# Nanobody substitutions against HisH

The target is imidazole glycerol phosphate synthase subunit HisH from Candidatus Beckwithbacteria.

Target sequence: MKIAVIDYGAGNLFSVRRALEAVGAKFEITESAAKLTQAEKLILPGVGAFADGMRGLKKRRLVKPIRNEVKKGKPILGICLGLQLLMEEGFEFGKHEGLGLIEGKTDKIITSEKLPQIGWNQIKKQHDSLLLKGVADKEFFYFVHSFVIRPKKKPVVAATTNYGGDEFCSVVNFKNIYGTQFHPEKSGTEGLKIYQNFKNIKL

Starting nanobody, numbered sequentially along its chain: QVQLQESGGGLVQPGGSLRLSCAASGDTSGISMMGWYRQSPGKQRELVATIDLEIGLEHVYSVKGRFTISRENAKNAWYLQMNSLKPEDTGVYYCHALVEYIVDSWGQGTQVTVSS

Modelled complex:
């Protein structure tokens, strides 16, 4: 089973590579649409601004291939920026069209606390998810972000996190679409469970 | 492989101070994050403080203003300075490290008891 890790110029692939190696996953880091079609599962990682992420995908002609493969049922895991790009639109440095795989938007955390959120915070499970198998409720994960997703439909939300009074979606699972706002590749053994669970999803 | 050992715990009166030390041995070069957790009887282990070595960030989560985390430059020791101790600070304190952000290492724990 081979996972394509989508390289669209959003950096920080080193930790994702190490996490996938640690769970014994077969994977390839690629900018190629053909490789996404050949792969059995997709990971959309990344850090940085929504607009820059979409620009990176457009420059590499990856928007349509990602949409097509996911609509065919190919599992995708979006991580941090990668989760945010799955939305219909984002509002970092203006309004920008996203991948449109999840109804809703990416917008700023609503809080008087310092942004970005940097550090460990807990998740509160909302419903069962294959991605969260073996992960305890209220478990800590590593967050670094100023923006969050706002899904329109509640069944999309597998877990939430509270920061400064804003209870936002931190884990997505709806059909074949998975995602985390936190960085499981920087969250120790509990973070590796996220990658292990994604690896083990049956096609 | 990183091995961690805590020291400095003990019995202290309310308002007192303690300094916990964590000694790291083995291959410490890959340590990316250092920290302290604590566990009170019947409760989940909770995060107290961390140092993220990539960005140089110290963060105190649950006892802000009374505790301080610090470290040696050589990644072989870090400390939790605990001031103005209260009975609710009683628990087992564990030092913790992440190696390359993905491998947890834990100490055995040291007991802190704040009681008259």
């Amino acid at each position: 089973m081979k996972i394509a890790v989508i390289d669209y110029g959003a950096g920080n692939l080193f930790s994702v590579r190490r996490a996938l190696e640690a769970v014994g996953a077969k994977f390839e880091i690629t900018e190629s649409a053909a490789k996404l079609t050949q792969a059995e599962k997709l990971i959309l990682p990344g850090v940085g601004a929504f607009a820059d992420g979409m620009r990176g995908l457009k420059k590499r002609r990856l928007v349509k291939p990602i949409r097509n493969e996911v609509k065919k049922g190919k599992p995708i895991l979006g991580i941090c920026l990668g989760l945010q790009l799955l939305m219909e639109e984002g509002f970092e440095f203006g309004k920008h069209e996203g991948l449109g795989l999840i109804e809703g938007k990416t917008d700023k955390i609503i809080t008087s606390e310092k942004l970005p959120q940097i550090g460990w915070n807990q998740i509160k499970k909302q419903h069962d998810s294959l991605l969260l198998k073996g992960v305890a409720d209220k478990e800590f994960f590593y967050f670094v972000h100023s923006f969050v997703i706002r899904p329109k439909k509640k069944p999309v939300v597998a877990a939430t996190t509270n920061y400064g009074g804003d209870e936002f979606c931190s884990v997505v699972n709806f059909k074949n679409i998975y995602g985390t706002q936190f960085h499981p590749e920087k969250s120790g053994t509990e973070g590796l469970k996220i990658y292990q669970n994604f690896k083990n999803i049956k096609l | 492989q990183v091995q961690l050992q805590e020291s400095g715990g003990g019995l202290v009166q309310p308002g007192g101070s303690l300094r916990l030390s964590c000694a790291a041995s083995g291959d410490t070069s890959g340590i990316s994050m250092m920290g302290w957790y604590r566990q009170s009887p019947g409760k989940q282990r909770e995060l107290v403080a961390t140092i993220d070595l990539e960005i140089g960030l110290e963060h105190v989560y649950s006892v802000k203003g009374r505790f301080t985390i610090s470290r040696e430059n050589a990644k072989n020791a870090w400390y939790l300075q605990m001031n103005s101790l209260k009975p609710e600070d009683t628990g087992v304190y564990y030092c913790h490290a992440l190696v390359e952000y993905i491998v947890d290492s834990w100490g055995q724990g040291t007991q802190v008891t704040v009681s008259s």

All structures and binding effects here are computed rather than measured, so they may be mistaken.

1. The nanobody's Asp52, in CDR2, hydrogen-bonds to Tyr142 on a target strand. What does Asp52Ile do? It brings a large predicted loss, and the starting design remains the incumbent, or best so far. The variant cannot be placed on the target with confidence. Isoleucine has no side-chain oxygen to accept a hydrogen bond, which probably accounts for the result.

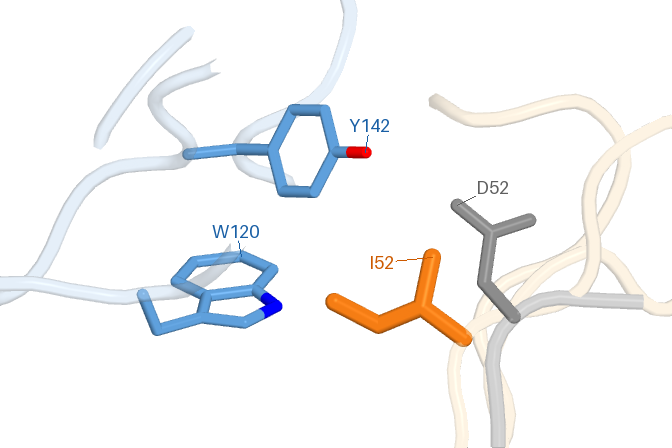
Asp52Ile beside the target's Trp120 and Tyr142, with the old side chain gray, the new one orange and target residues blue. Only one of the repeated predictions is pictured each time, with dashes for its possible hydrogen bonds; only those that persist from model to model count as bonds in the text.

2. Glu100 in CDR3 lies against Arg18 of a target helix and forms a salt bridge with it. How does Glu100Thr compare? It ranks about the same, and the incumbent stays. Threonine still rests against Arg18 but has no charge, suggesting that the salt bridge contributes little overall.

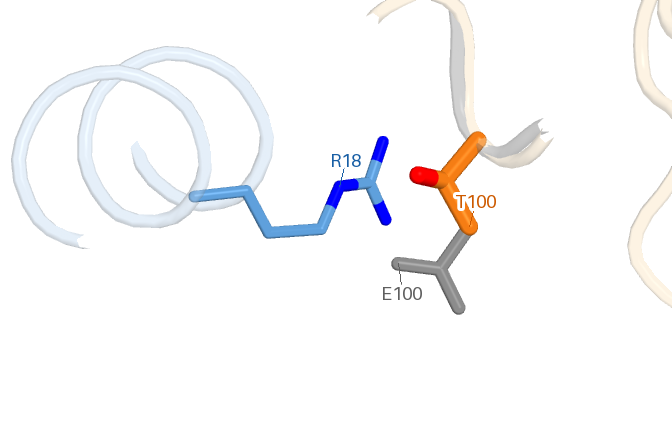
Glu100Thr with the target's Arg18.

3. Leu98 in CDR3 presses against Trp120 on a target strand. Is Leu98Tyr expected to help or hurt? It is expected to hurt badly and is dropped. No reliable binding arrangement emerges, perhaps because a rigid aromatic ring cannot fit where leucine does.

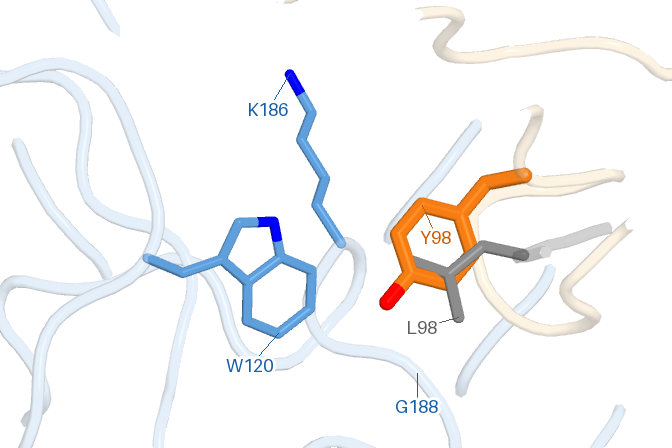
Leu98Tyr with the target's Trp120, Lys186 and Gly188.

4. His59 in CDR2 only grazes the target's Ile118. What follows from His59Val? The design ranks better and becomes the incumbent. Valine's contact with Ile118 is just as light, so the contacts do not explain the gain. A small nonpolar group may simply suit this hydrophobic neighbor.

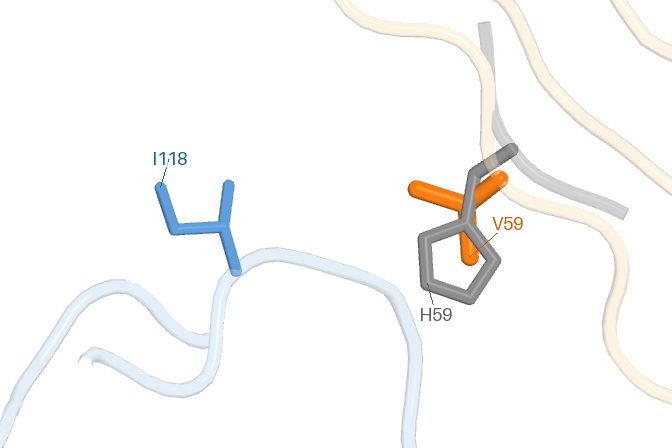
His59Val with the target's Ile118.

5. With Val59 in place, the nanobody's Asp52 still hydrogen-bonds to the target's Tyr142. How does Asp52Ile fare in this background? Again it ranks far worse and is discarded. The binding mode is once more uncertain, so Val59 does not appear to compensate for the missing aspartate.

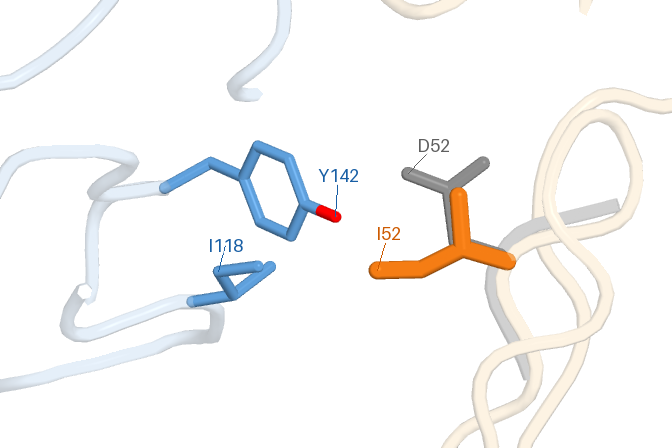
Asp52Ile, with the variant laid onto the earlier design's pose, beside the target's Ile118 and Tyr142.

6. Thr50 in CDR2 brushes the target's Trp120. What is the effect of Thr50Tyr? A large predicted loss leaves the incumbent unchanged. The tyrosine reaches the target's Gly119, Trp120 and Tyr142, but the nanobody's framework residue Tyr61 loses its contact with Gly119. The added bulk probably disturbs the existing fit, so more contacts need not mean a better design.

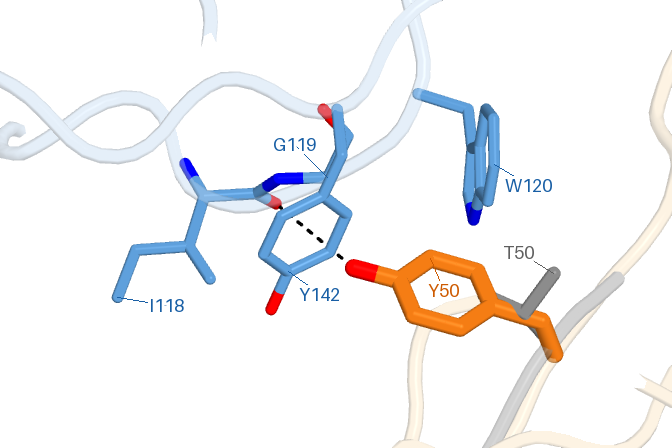
Thr50Tyr with the target's Ile118, Gly119, Trp120 and Tyr142.

7. In the incumbent, Leu98 of CDR3 touches the target's Trp120 and Gly188. Where does Leu98Phe rank? It ranks far worse and is set aside. As with tyrosine, there is no dependable model of the complex. Phenylalanine lacks the hydroxyl, which points to the ring itself as the likely obstacle.

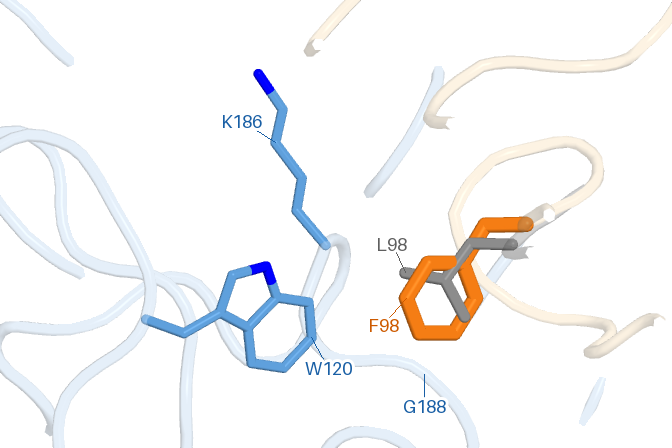
Leu98Phe with the target's Trp120, Lys186 and Gly188.

8. Met33 in CDR1 nestles against the target's Trp120 and Tyr142. What happens with Met33Asn? The result is a predicted loss, so methionine stays. Asparagine only skims Trp120 and misses Tyr142, while the nanobody's Tyr61 loses touch with the target's Gly119. A short polar side chain seems a poor replacement for a flexible nonpolar one against these rings.

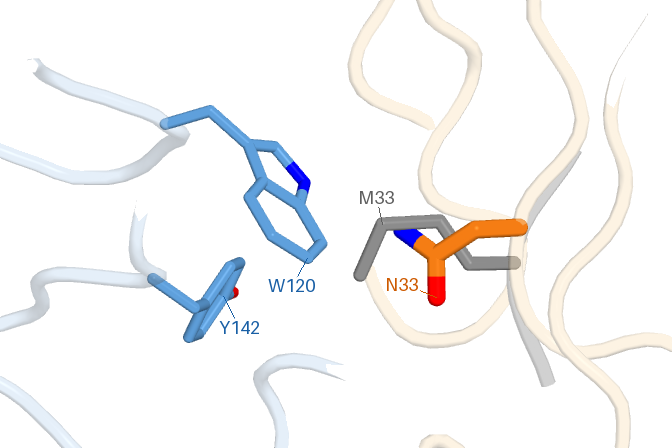
Met33Asn with the target's Trp120 and Tyr142.

9. Asp104 in CDR3 hydrogen-bonds to both the backbone and the side chain of Thr189, in a target helix. How does Asp104Arg rank? It comes out far worse and is not kept. Arginine forms neither bond and makes only glancing contact with the target's Trp120 and Ser187, and the nanobody's Leu47 loses its contact with the target's Phe140. The long, positively charged side chain may be hard to accommodate here.

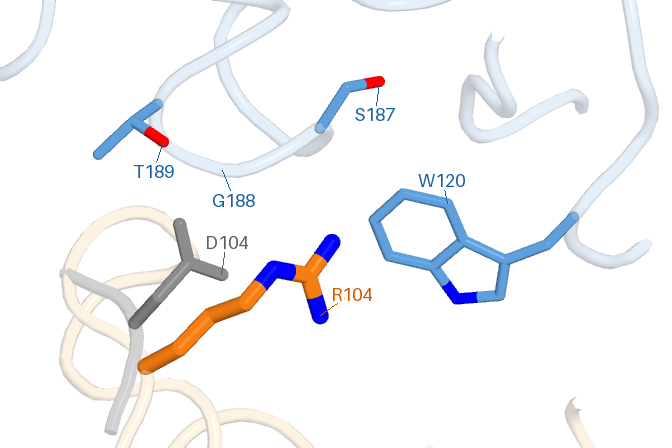
Asp104Arg with the target's Trp120, Ser187, Gly188 and Thr189.

10. Asp52 in CDR2 retains its hydrogen bond to the target's Tyr142. What is expected of Asp52Gly? It is expected to hurt greatly, and the incumbent stands. This variant also lacks a trustworthy placement on the target. Since both isoleucine and tiny glycine fare poorly, loss of the carboxylate is a likelier cause than crowding.

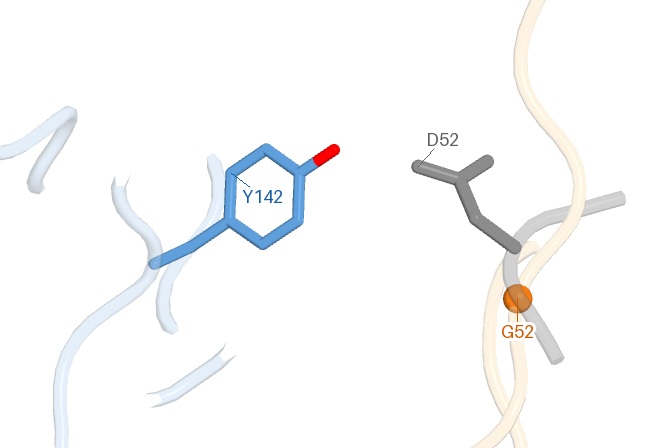
Asp52Gly with the target's Tyr142.

11. Tyr101 in CDR3 leans on Lys186 in a target loop and forms a backbone-to-backbone hydrogen bond with the target's Gly188. What does Tyr101Phe change? The ranking is essentially level, and tyrosine is retained. Phenylalanine preserves both interactions, and the nanobody's Glu54 gains a salt bridge to Lys186. The tyrosine hydroxyl appears dispensable.

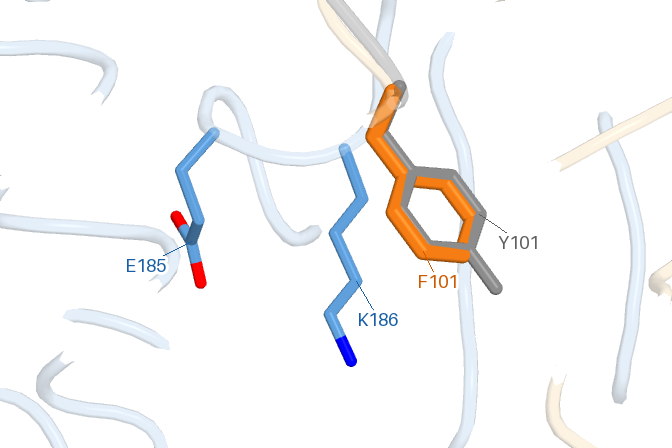
Tyr101Phe with the target's Glu185 and Lys186.

12. Glu100 in CDR3 still touches the target's Arg18 and pairs with its charge. How does Glu100Pro perform? It ranks worse and is dropped. Proline keeps contact with Arg18 without the salt bridge, and the nanobody's Tyr61 comes away from the target's Gly119. Because uncharged threonine is tolerated, proline's constraint on the loop backbone is the more plausible cause.

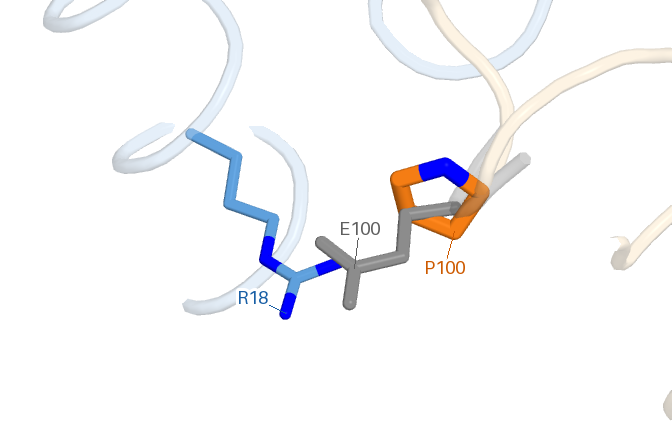
Glu100Pro with the target's Arg18.

13. Starting from the same contact and salt bridge between Glu100 and the target's Arg18, what does Glu100Asn do? It gives a predicted gain and joins Val59 in the new incumbent. Asparagine lies against Arg18 with no salt bridge, further evidence that the charge is unnecessary. Threonine makes the same contact, so the contacts leave asparagine's advantage unexplained.

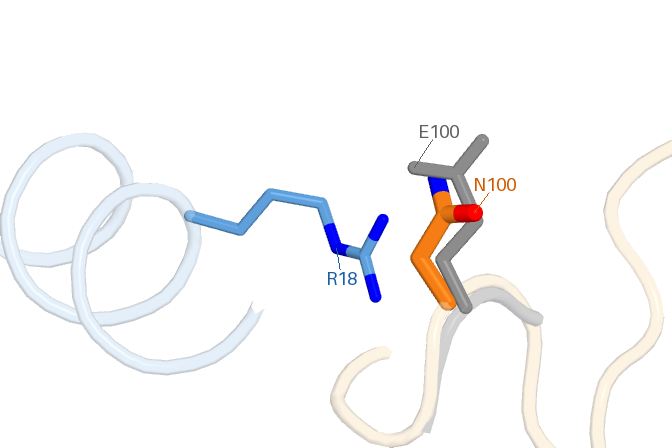
Glu100Asn with the target's Arg18.

14. Leu57 in CDR2 sits against the target's Ile118. Is Leu57Ser expected to help or hurt? It is expected to help, and the incumbent now carries His59Val + Glu100Asn + Leu57Ser. Serine makes only faint contact with Ile118, but the nanobody's Ile55 now rests against that residue. The smaller side chain may let the loop settle so that a neighbor supplies the hydrophobic contact.

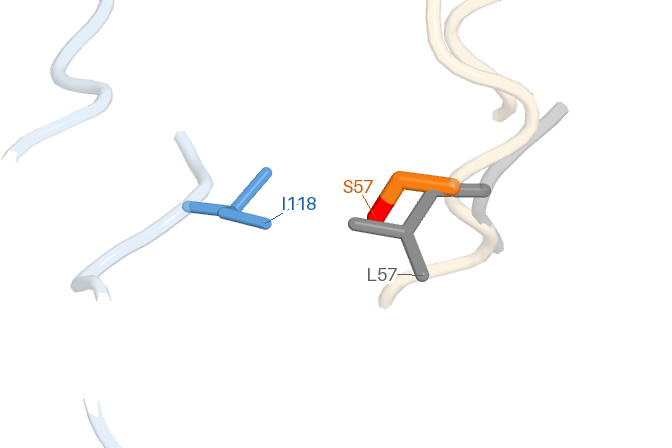
Leu57Ser with the target's Ile118.

15. Met33 in CDR1 continues to contact the target's Trp120 and Tyr142. Where does Met33His stand against the incumbent? It ranks far worse and is discarded. Histidine touches both residues too, so the contacts alone do not account for the drop. Taken with asparagine, it suggests that this site prefers a pliable nonpolar side chain to a polar one.

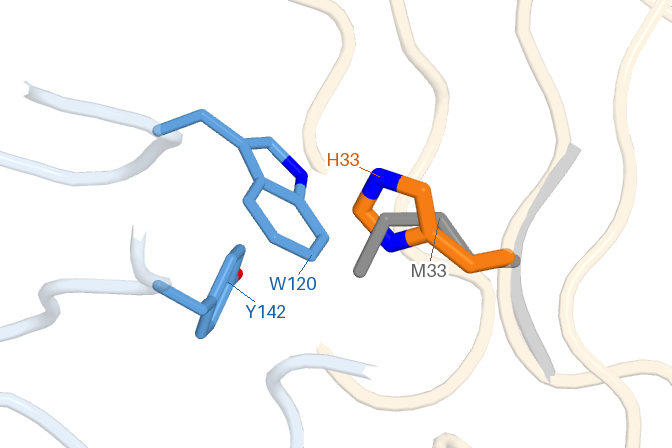
Met33His with the target's Trp120 and Tyr142.

16. Tyr101 in CDR3 keeps its contact with the target's Lys186 and its backbone bond to the target's Gly188. What comes of Tyr101Asn? A predicted loss means that tyrosine stays. Asparagine maintains both interactions and even adds a hydrogen bond to the target's Ser15. Since phenylalanine is tolerated, a broad aromatic face against the lysine probably matters more than an extra polar bond.

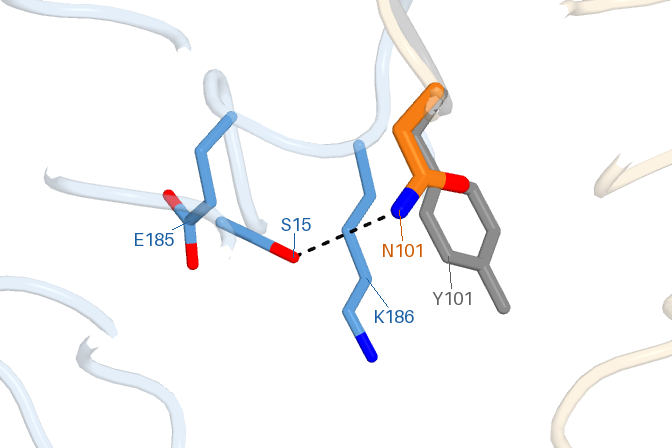
Tyr101Asn with the target's Ser15, Glu185 and Lys186.

17. Asp104 in CDR3 still hydrogen-bonds to the backbone and side chain of the target's Thr189. How does Asp104Gly compare? The ranking hardly moves, and the incumbent is kept. Glycine has no stable contact with the target, while the nanobody's Ser57 settles against the target's Ile118. The Thr189 bonds thus seem expendable, and arginine's predicted loss more likely reflects its bulk or charge.

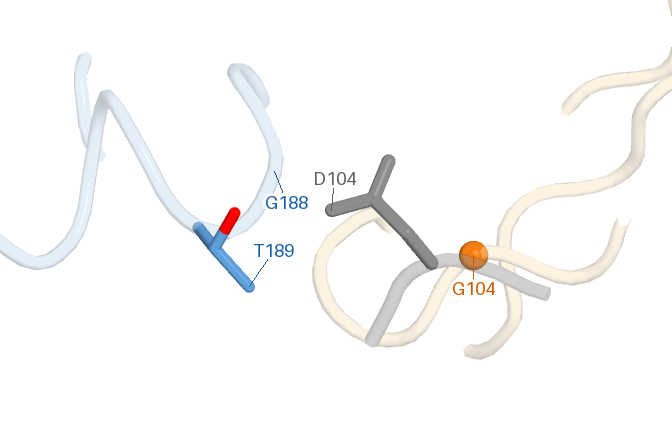
Asp104Gly with the target's Gly188 and Thr189.

The best design overall carries Leu57Ser + His59Val + Glu100Asn. It ranks far better than the starting nanobody, and its interface is predicted with confidence.

Final sequence: QVQLQESGGGLVQPGGSLRLSCAASGDTSGISMMGWYRQSPGKQRELVATIDLEIGSEVVYSVKGRFTISRENAKNAWYLQMNSLKPEDTGVYYCHALVNYIVDSWGQGTQVTVSS

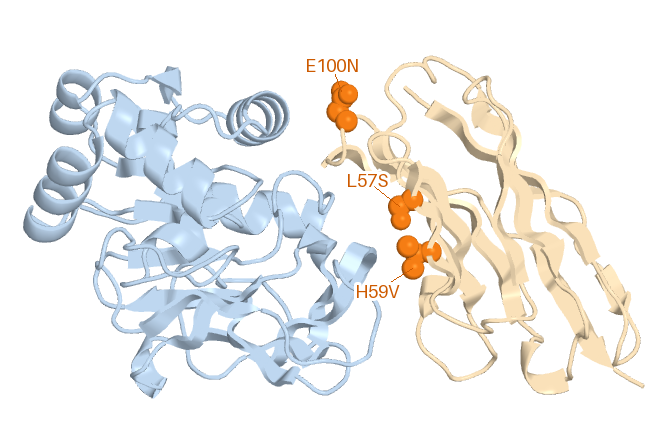
The whole final complex, with the target pale blue, the nanobody pale orange and the side chains that differ from the start as orange spheres.

The predictions favor a binder that fits closely around the target's Trp120 and Tyr142. On the nanobody, that means flexible, nonpolar Met33 against both rings, aliphatic Leu98 against Trp120, and Asp52 hydrogen-bonding to Tyr142. Framework residues Leu47 and Tyr61 also meet Trp120, with Tyr61 bonding to its backbone, although neither is varied in these trials. Near the target's Ile118, the favored arrangement is small residues at nanobody positions 57 and 59, with Ile55 providing the hydrophobic contact.

In CDR3, the predictions favor an aromatic residue at 101 against the target's Lys186, which also forms a salt bridge with Glu54 of CDR2 in the final model. Neutral asparagine is the best residue tried at 100, beside the target's Arg18, and the nanobody's Ile102 touches both Arg18 and the target's Leu192. Position 104 accepts either aspartate or glycine.

The changes predicted to hurt, and so to avoid, are aromatic rings at nanobody position 98, tyrosine at 50, removal of Asp52, asparagine or histidine at 33, proline at 100, asparagine at 101 and arginine at 104.